Client: The target is a response regulator receiver protein from Pseudoalteromonas, possibly just one domain of it: MIKKTLLSLGCILALSSFGAFASGKWHTSKINSVYPTSQGGFVLTFKTNAPDCSQAINAVNKYHYVEVNKHSMTIEGANKIYSLALMAAASGKAMSFYYDSTSDKCYINRAHVQF

My starting binder is a nanobody, numbered sequentially along its chain: DVQLVESGGGLVQAGGSLRLSCAASGFTFSNYIMYWGRQAPGKGREWVSGINNDGDITAYASSVKGRFTISRDNAKNTLYLQMNNLKPEDTALYYCVKLRFPVNGPPSDDGDEFYWGQGTQVTVSS

In silico complex, binder last:
């Protein structure tokens, strides 16, 4: 049986649903608020809105979710992004973040702060 | 005892302007996101505009963008809506709306609670 043929076709179709965001976008802004939740995740808002985060107008500052065990987010990953967010907020530095522009939760799964 | 008292509504001809005010009391106004909502006759409530607690981020329904301007004066605990180039379809009861919680927190899965004022009537004649 040719294992490589089945894996290549299945992997191609499965890759369209992998944990990386299909329409991920980068945005850079200073943090406005940090809102942890009891489920081990948190929500960030920013001083400037990410233009491709589609949320209803009642989300005036758009909400960017980090939810443990969702969107390929582990508790360890969430904790690292949370620590980076706290440092950026406390020091007044902008955070660059990679978010899912197709989700109404505009999930974050990568972040960067330049010193 | 949260109070939201809207004023400045009235009858105006199409193309005219009105400025709505909302006097807020019973809470720390500067900690809350504020909104204008409206309800046209025979229609459900809809969001018109929102403004964050500092006043530096605003949002508008597409039907009013470019014609309406939301603002706030945190020293006077007052929310404003400047409405220009009014159209008959803007006829509605306009409400000042406060988010239930004091911080810019995310909506819950079962929906957010909002406090709505009594409203001020805006009628735009053709």
């Amino acid at each position: 049986m040719i294992k490589k043929t089945l894996l290549s076709l299945g992997c191609i179709l499965a890759l369209s649903s992998f944990g990386a965001f299909a329409s991920g976008k980068w945005h850079t802004s200073k943090i406005n608020s940090v809102y942890p939740t009891s489920q081990g995740g948190f929500v960030l808002t920013f001083k400037t809105n990410a233009p491709d985060c589609s949320q209803a107008i009642n989300a005036v500052n758009k909400y960017h979710y980090v939810e443990v065990n969702k969107h390929s987010m582990t508790i360890e990953g969430a904790n690292k992004i949370y620590s980076l967010a706290l440092m950026a907020a406390a020091s007044g530095k902008a955070m660059s973040f990679y978010y899912d522009s197709t989700s109404d939760k505009c999930y974050i799964n990568r972040a960067h702060v330049q010193f | 005892d949260v109070q939201l008292v809207e004023s400045g509504g009235g009858l105006v001809q199409a193309g005219g302007s009105l400025r709505l005010s909302c006097a807020a009391s019973g809470f720390t106004f500067s900690n809350y996101i504020m909104y204008w909502g409206r309800q046209a006759p025979g229609k459900g409530r809809e969001w018109v505009s929102g403004i964050n607690n500092d006043g530096d981020i605003t949002a508008y329904a597409s039907s009013v963008k470019g014609r309406f301007t939301i603002s706030r004066d945190n020293a006077k605990n007052t929310l404003y809506l400047q409405m220009n180039n009014l159209k008959p379809e803007d006829t509605a009861l306009y409400y000042c709306v406060k988010l239930r919680f004091p911080v810019n927190g995310p909506p819950s899965d079962d929906g957010d609670e909002f406090y709505w004022g009594q409203g001020t009537q805006v009628t735009v004649s053709s």

Where does it sit?

Consultant: The site combines target strands bearing Y35, V43 and Y65 with a loop running from I57 to Y63. The binder's CDR1, CDR2 and framework W47 meet that loop, while CDR3 reaches toward the strands. All structures and outcomes here are computed predictions, not measurements.

Client: Binder Y35 in CDR1 hydrogen-bonds to the backbone of target N58 and rests against N58 and V60. Does Y to Q at position 35 make a better or worse binder?

Consultant: A worse one, by prediction, with no reliable pose. Glutamine can hydrogen-bond, but probably cannot replace the ring's broad packing surface.

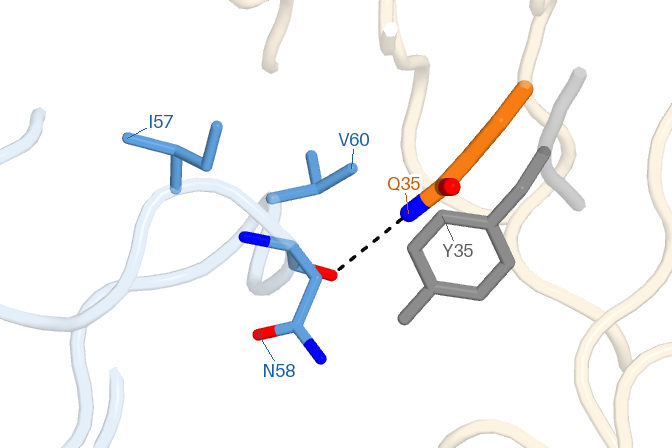
Y to Q at binder position 35 near target I57, N58 and V60, with the old side chain gray, the new orange and the target blue. In every panel, a dashed line is a polar contact in that particular model; the text counts only contacts that most of the models share.

Client: In CDR3, binder N104 hydrogen-bonds to target N61 and Y63, P106 lies against target Y35, V43 and Y63, and R100 and E113 make no lasting contact. How would R to A at position 100, N to D at 104, P to Y at 106 and E to Y at 113 fare?

Consultant: Likely worse than the running best. The pose becomes uncertain. Replacing the compact, well-packed proline is a plausible cause, but these edits cannot be separated.

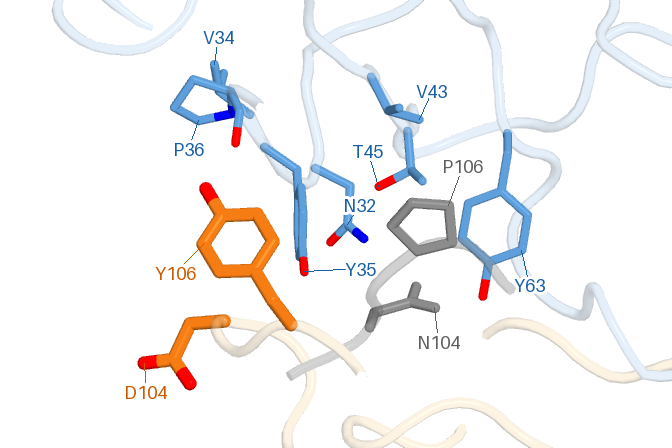
P to Y at 106 and N to D at 104, overlaid on the earlier pose near target Y35, V43 and Y63.

Client: Suppose only N to L at position 104 replaces that hydrogen-bonding asparagine. Is the binder poorer?

Consultant: Yes, it is predicted to be poorer, with no dependable pose. Leucine's branched, nonpolar bulk may fit badly beside target N61 and Y63.

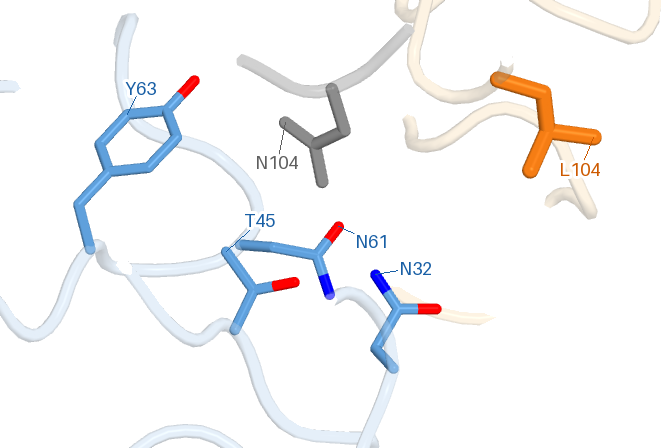
N to L at 104, overlaid on the earlier pose near target N61 and Y63.

Client: Binder P107 leans on target Y63. Does the variant with P to K at position 107 hold on more tightly?

Consultant: Seemingly not; its predicted grip loosens, and its placement is unclear. Proline stiffens a loop and sits well against aromatic rings, advantages a flexible lysine probably gives up.

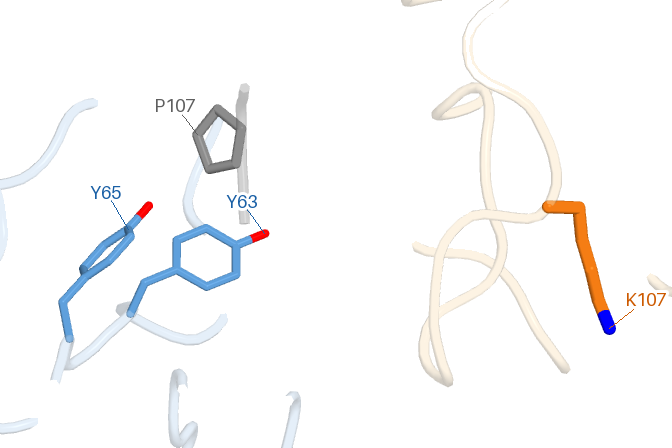
P to K at 107, overlaid on the earlier pose near target Y63 and Y65.

Client: Binder A59 in CDR2 touches target I57. Will A to T at position 59 let it engage more strongly?

Consultant: Yes, more strongly in the prediction, so this becomes the running best. Threonine keeps that packing and adds a hydrogen bond to the backbone of target I57. Offering both a methyl and a hydroxyl probably explains the gain.

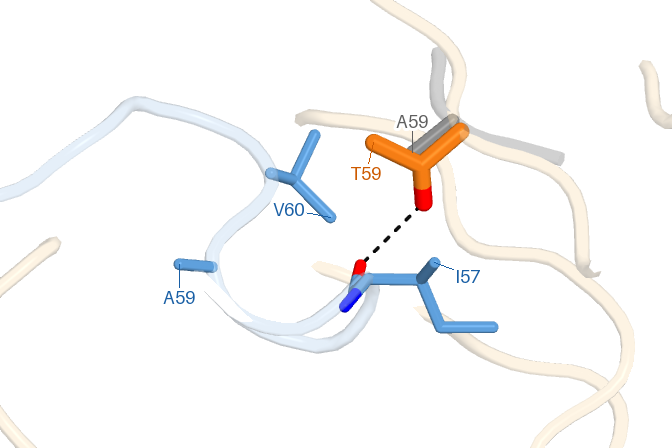
A to T at 59 beside target I57, A59 and V60.

Client: In that design, binder I33 touches target V60, and binder I57 touches N49 and V60. Binder N104 now only grazes the target, while G105's backbone hydrogen-bonds to target Y63. Would I to T at position 33, I to L at 57, N to G at 104 and G to I at 105 bind better or worse?

Consultant: Better, as modelled, and all four carry forward. Binder T33 stays on target V60, L57 moves to target N61, G104 makes only glancing contact, and I105 trades the backbone bond for packing on target Y35. Binder N52 gains a hydrogen bond to target N61, and T59 reaches target V60 as binder Y35 leaves it. The new nonpolar contact with an aromatic ring may help, but no edit earns individual credit.

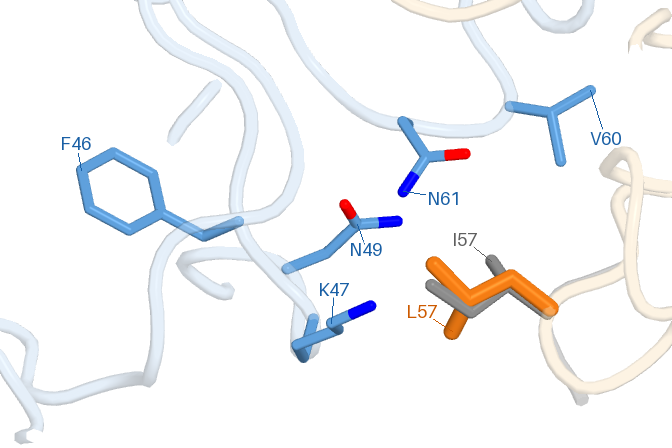
I to L at 57 near target N49, V60 and N61.

Client: Binder Y35 still bonds to and packs against target N58, and L57 rests on target N61. Do Y to D at position 35 and L to M at 57 make a better or worse binder?

Consultant: A far worse one, by prediction. D35 has no stable contact, while M57 spreads across target N49, V60 and N61. Binder D54 gains a salt bridge to target K47, but W47 and T59 lose target I57. As with glutamine, removing the ring is the likely problem, though methionine may contribute.

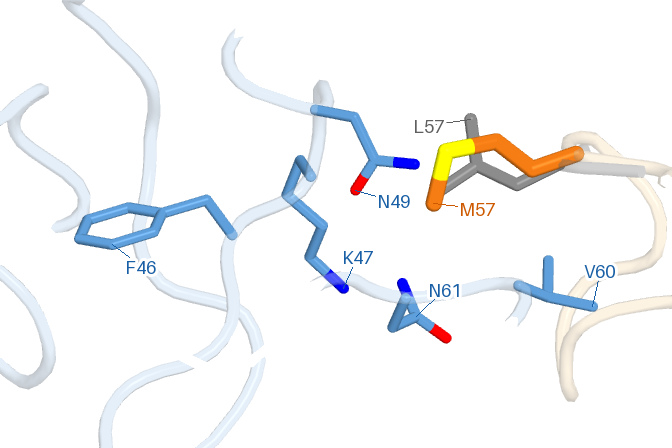
L to M at 57 near target N49, V60 and N61.

Client: Binder L99 brushes target Y63, and F114 brushes target N58. How would L to Y at position 99 and F to Y at 114 fare?

Consultant: Likely better, making this the running best. Y99 still only skims target Y63, but Y114 hydrogen-bonds to target N58, and binder V103 now packs against target N61. A hydroxyl reaching the asparagine's amide is a reasonable explanation, although this variant does not isolate it.

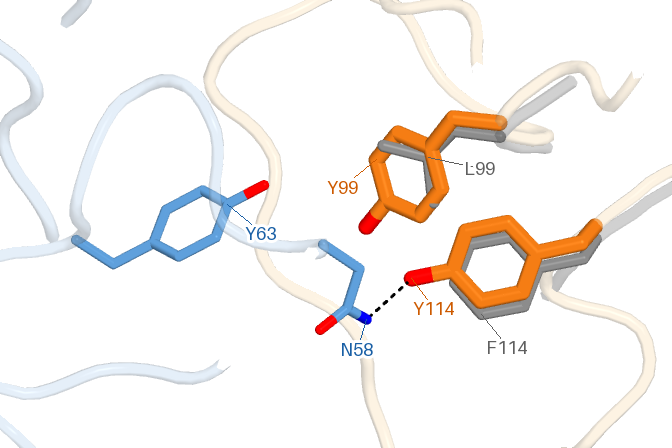
F to Y at 114 and L to Y at 99 near target N58 and Y63.

Client: Suppose those tyrosines, one skimming target Y63 and one bonded to N58, undergo Y to V at position 99 and Y to L at 114. Is the binder poorer?

Consultant: Yes, far poorer in the prediction. Neither replacement keeps a steady contact. Both are shorter and lack a hydroxyl, so lost reach and the lost bond probably matter.

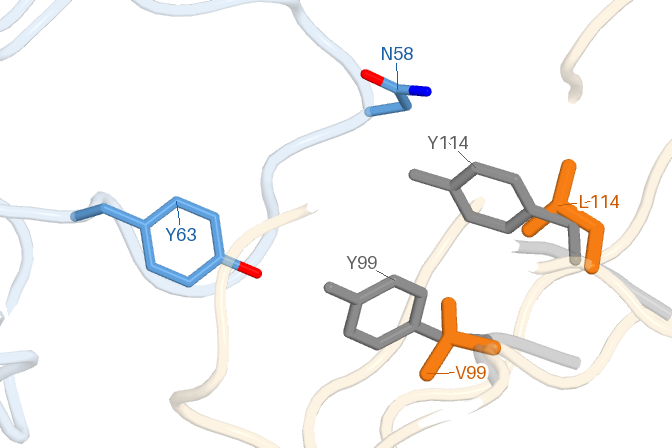
Y to L at 114 and Y to V at 99 near target N58 and Y63.

Client: Binder T58 grazes target V60, V103 touches N61, I105 touches target Y35, and E113 has no regular partner. With T to K at position 58, V to F at 103, I to G at 105 and E to F at 113, does it hold on more tightly?

Consultant: Seemingly not; the modelled grip loosens. K58 and F113 find no partner, and F103 only brushes target N32 and S33. G105 recovers its backbone bond to target Y63, but binder N52 loses its bond to N61 and T59 leaves V60. The recovered bond apparently cannot offset the combined losses.

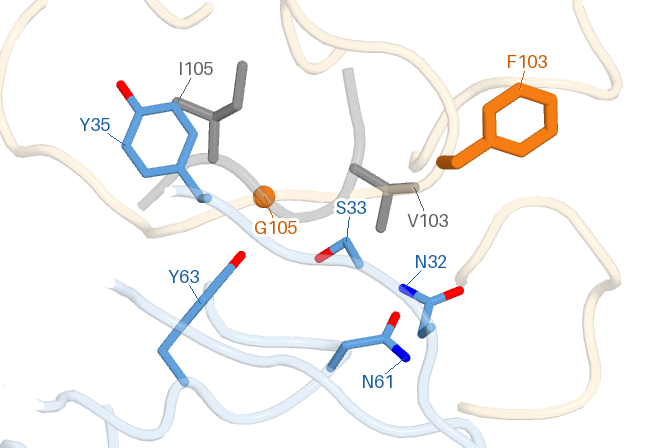
V to F at 103 and I to G at 105 near target N32, S33, Y35, N61 and Y63.

Client: Binder I51 scarcely meets target V60, and L57 lies on N61. Will I to F at position 51 and L to I at 57 let it engage more strongly?

Consultant: No, less strongly, as computed. F51 remains marginal, and binder I57 returns to target N49 and V60. The contacts do not settle why; position 51 usually faces a nanobody's core, where a ring could be disruptive.

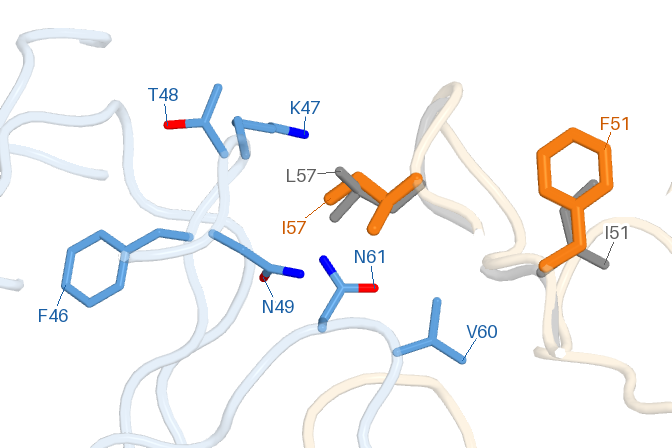
L to I at 57 and I to F at 51 near target N49, V60 and N61.

Client: Binder N52 hydrogen-bonds to target N61, which L57 also touches. Would N to S at position 52 and L to A at 57 bind better or worse?

Consultant: Neither; the prediction is about the same, so the running best stays. S52 only grazes target V60 and N61, A57 packs against V60, and binder V103 leaves N61. A salt bridge between binder D54 and target K47 may compensate, suggesting that the N61 contacts are replaceable.

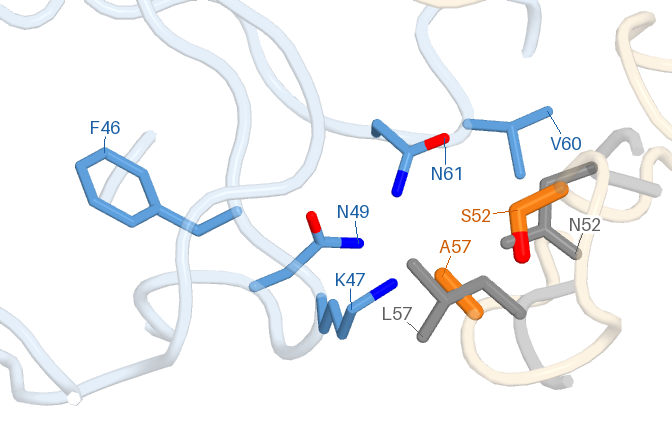
L to A at 57 and N to S at 52 near target K47, V60 and N61.

Client: Binder Y114 bonds to target N58. Does Y to N at position 114 alone make a better or worse binder?

Consultant: A far worse one, by prediction. N114 makes no lasting contact. Binder L57 gains target N49, but W47 loses N58, N52 loses its bond to N61, and V103 loses its packing there. Polarity alone seems insufficient: this position probably needs the ring's length and bulk.

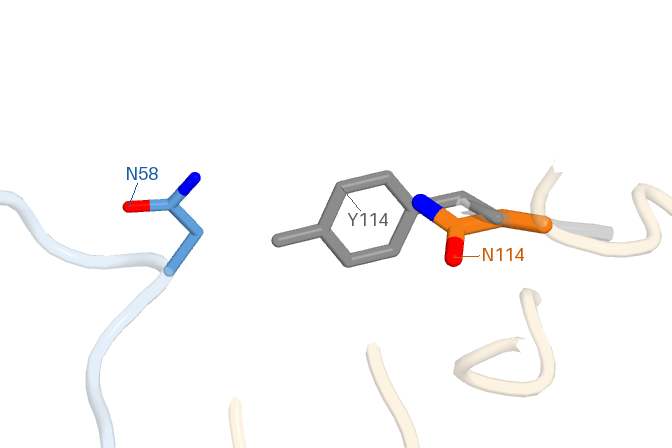
Y to N at 114 near target N58.

Client: Binder L57 and V103 both rest on target N61. How would L to F at position 57 and V to K at 103 fare?

Consultant: Likely far worse than the running best. F57 shifts to target K47, T48 and N49, K103 merely brushes N32, and binder P106 loses a contact with target Y65. The larger side chains may displace the loops, and lysine adds a charge without an evident partner.

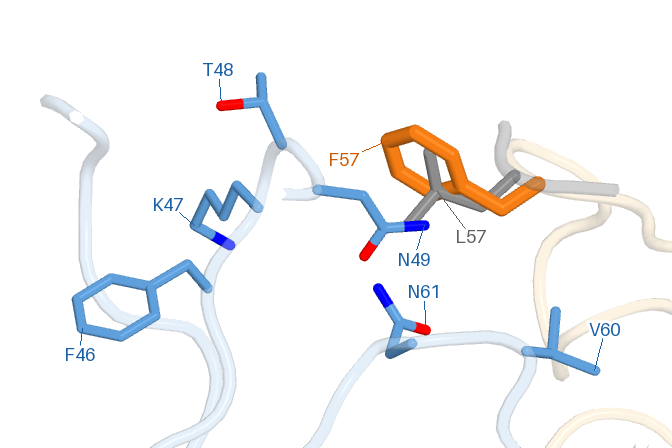
L to F at 57 near target K47, T48, N49 and N61.

Client: Binder G50 sits just within reach of target V60, and L57 touches N61. Suppose G to F at position 50 and L to A at 57 are present. Is the binder poorer?

Consultant: Yes, predicted to be far poorer, without a credible pose. Alanine at 57 is tolerated alongside serine at 52, so suspicion falls on the ring at 50 crowding the target loop.

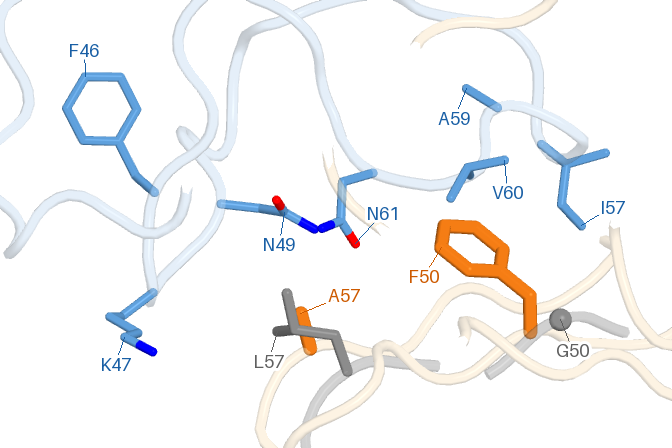
L to A at 57 and G to F at 50 near target I57, V60 and N61.

Client: Binder Y35 bonds to target N58 and touches V60, N52 bonds to N61, I105 touches target Y35, and P106 nestles among target Y35, V43, Y63 and Y65. With Y to F at position 35, N to T at 52, I to M at 105 and P to L at 106, does it hold on more tightly?

Consultant: Seemingly not; its predicted grip loosens greatly, and no pose is trustworthy. Losing the tyrosine hydroxyl or the proline's fit could matter, but the cause remains unresolved.

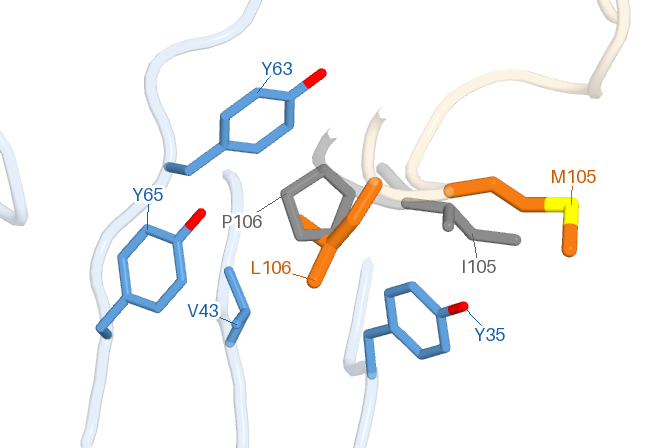
P to L at 106 and I to M at 105 near target Y35, V43, Y63 and Y65.

Client: Back to binder G50, barely within reach of target V60. Will G to L at position 50 alone let it engage more strongly?

Consultant: No, far less strongly in the prediction. L50 touches target I57, N58 and V60, but binder W47 loses N58 and T59 loses V60. Glycine probably leaves room for the target loop to settle against its neighbours.

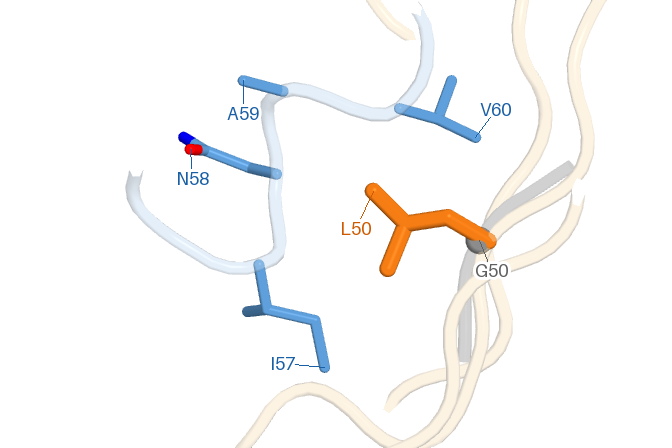
G to L at 50 near target I57, N58 and V60.

Client: Which design is best overall?

Consultant: The one carrying T33, L57, T59, Y99, G104, I105 and Y114. It is predicted to bind far better than the start, with a confidently modelled interface: DVQLVESGGGLVQAGGSLRLSCAASGFTFSNYTMYWGRQAPGKGREWVSGINNDGDLTTYASSVKGRFTISRDNAKNTLYLQMNNLKPEDTALYYCVKYRFPVGIPPSDDGDEYYWGQGTQVTVSS

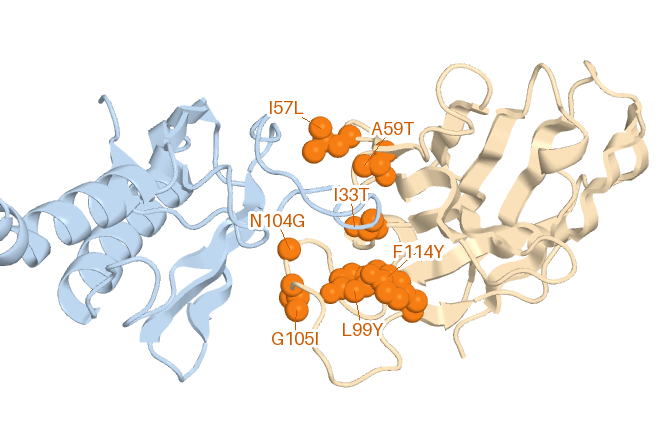
The final complex, with the target pale blue, the binder pale orange and side chains that differ from the start as orange spheres.

Client: What does this target want from a binder?

Consultant: The predictions favor a close fit around target I57, N58 and V60. Binder tyrosines at 35 and 114 hydrogen-bond to N58, W47 supplies aromatic packing, threonine at 59 bonds to the loop's backbone, and glycine at 50 leaves space.

On the patch formed by target Y35, V43, Y63 and Y65, they favor binder prolines at 106 and 107, with glycine at 104 and isoleucine at 105 supported only as part of a group. Binder positions 52 and 57, near target N61, tolerate smaller residues together.

They disfavor bulk at binder position 50, leucine at 104, lysine at 107, and shorter polar replacements for the tyrosines at 35 and 114. New contacts tend to disappoint when they cost existing ones around the target loop.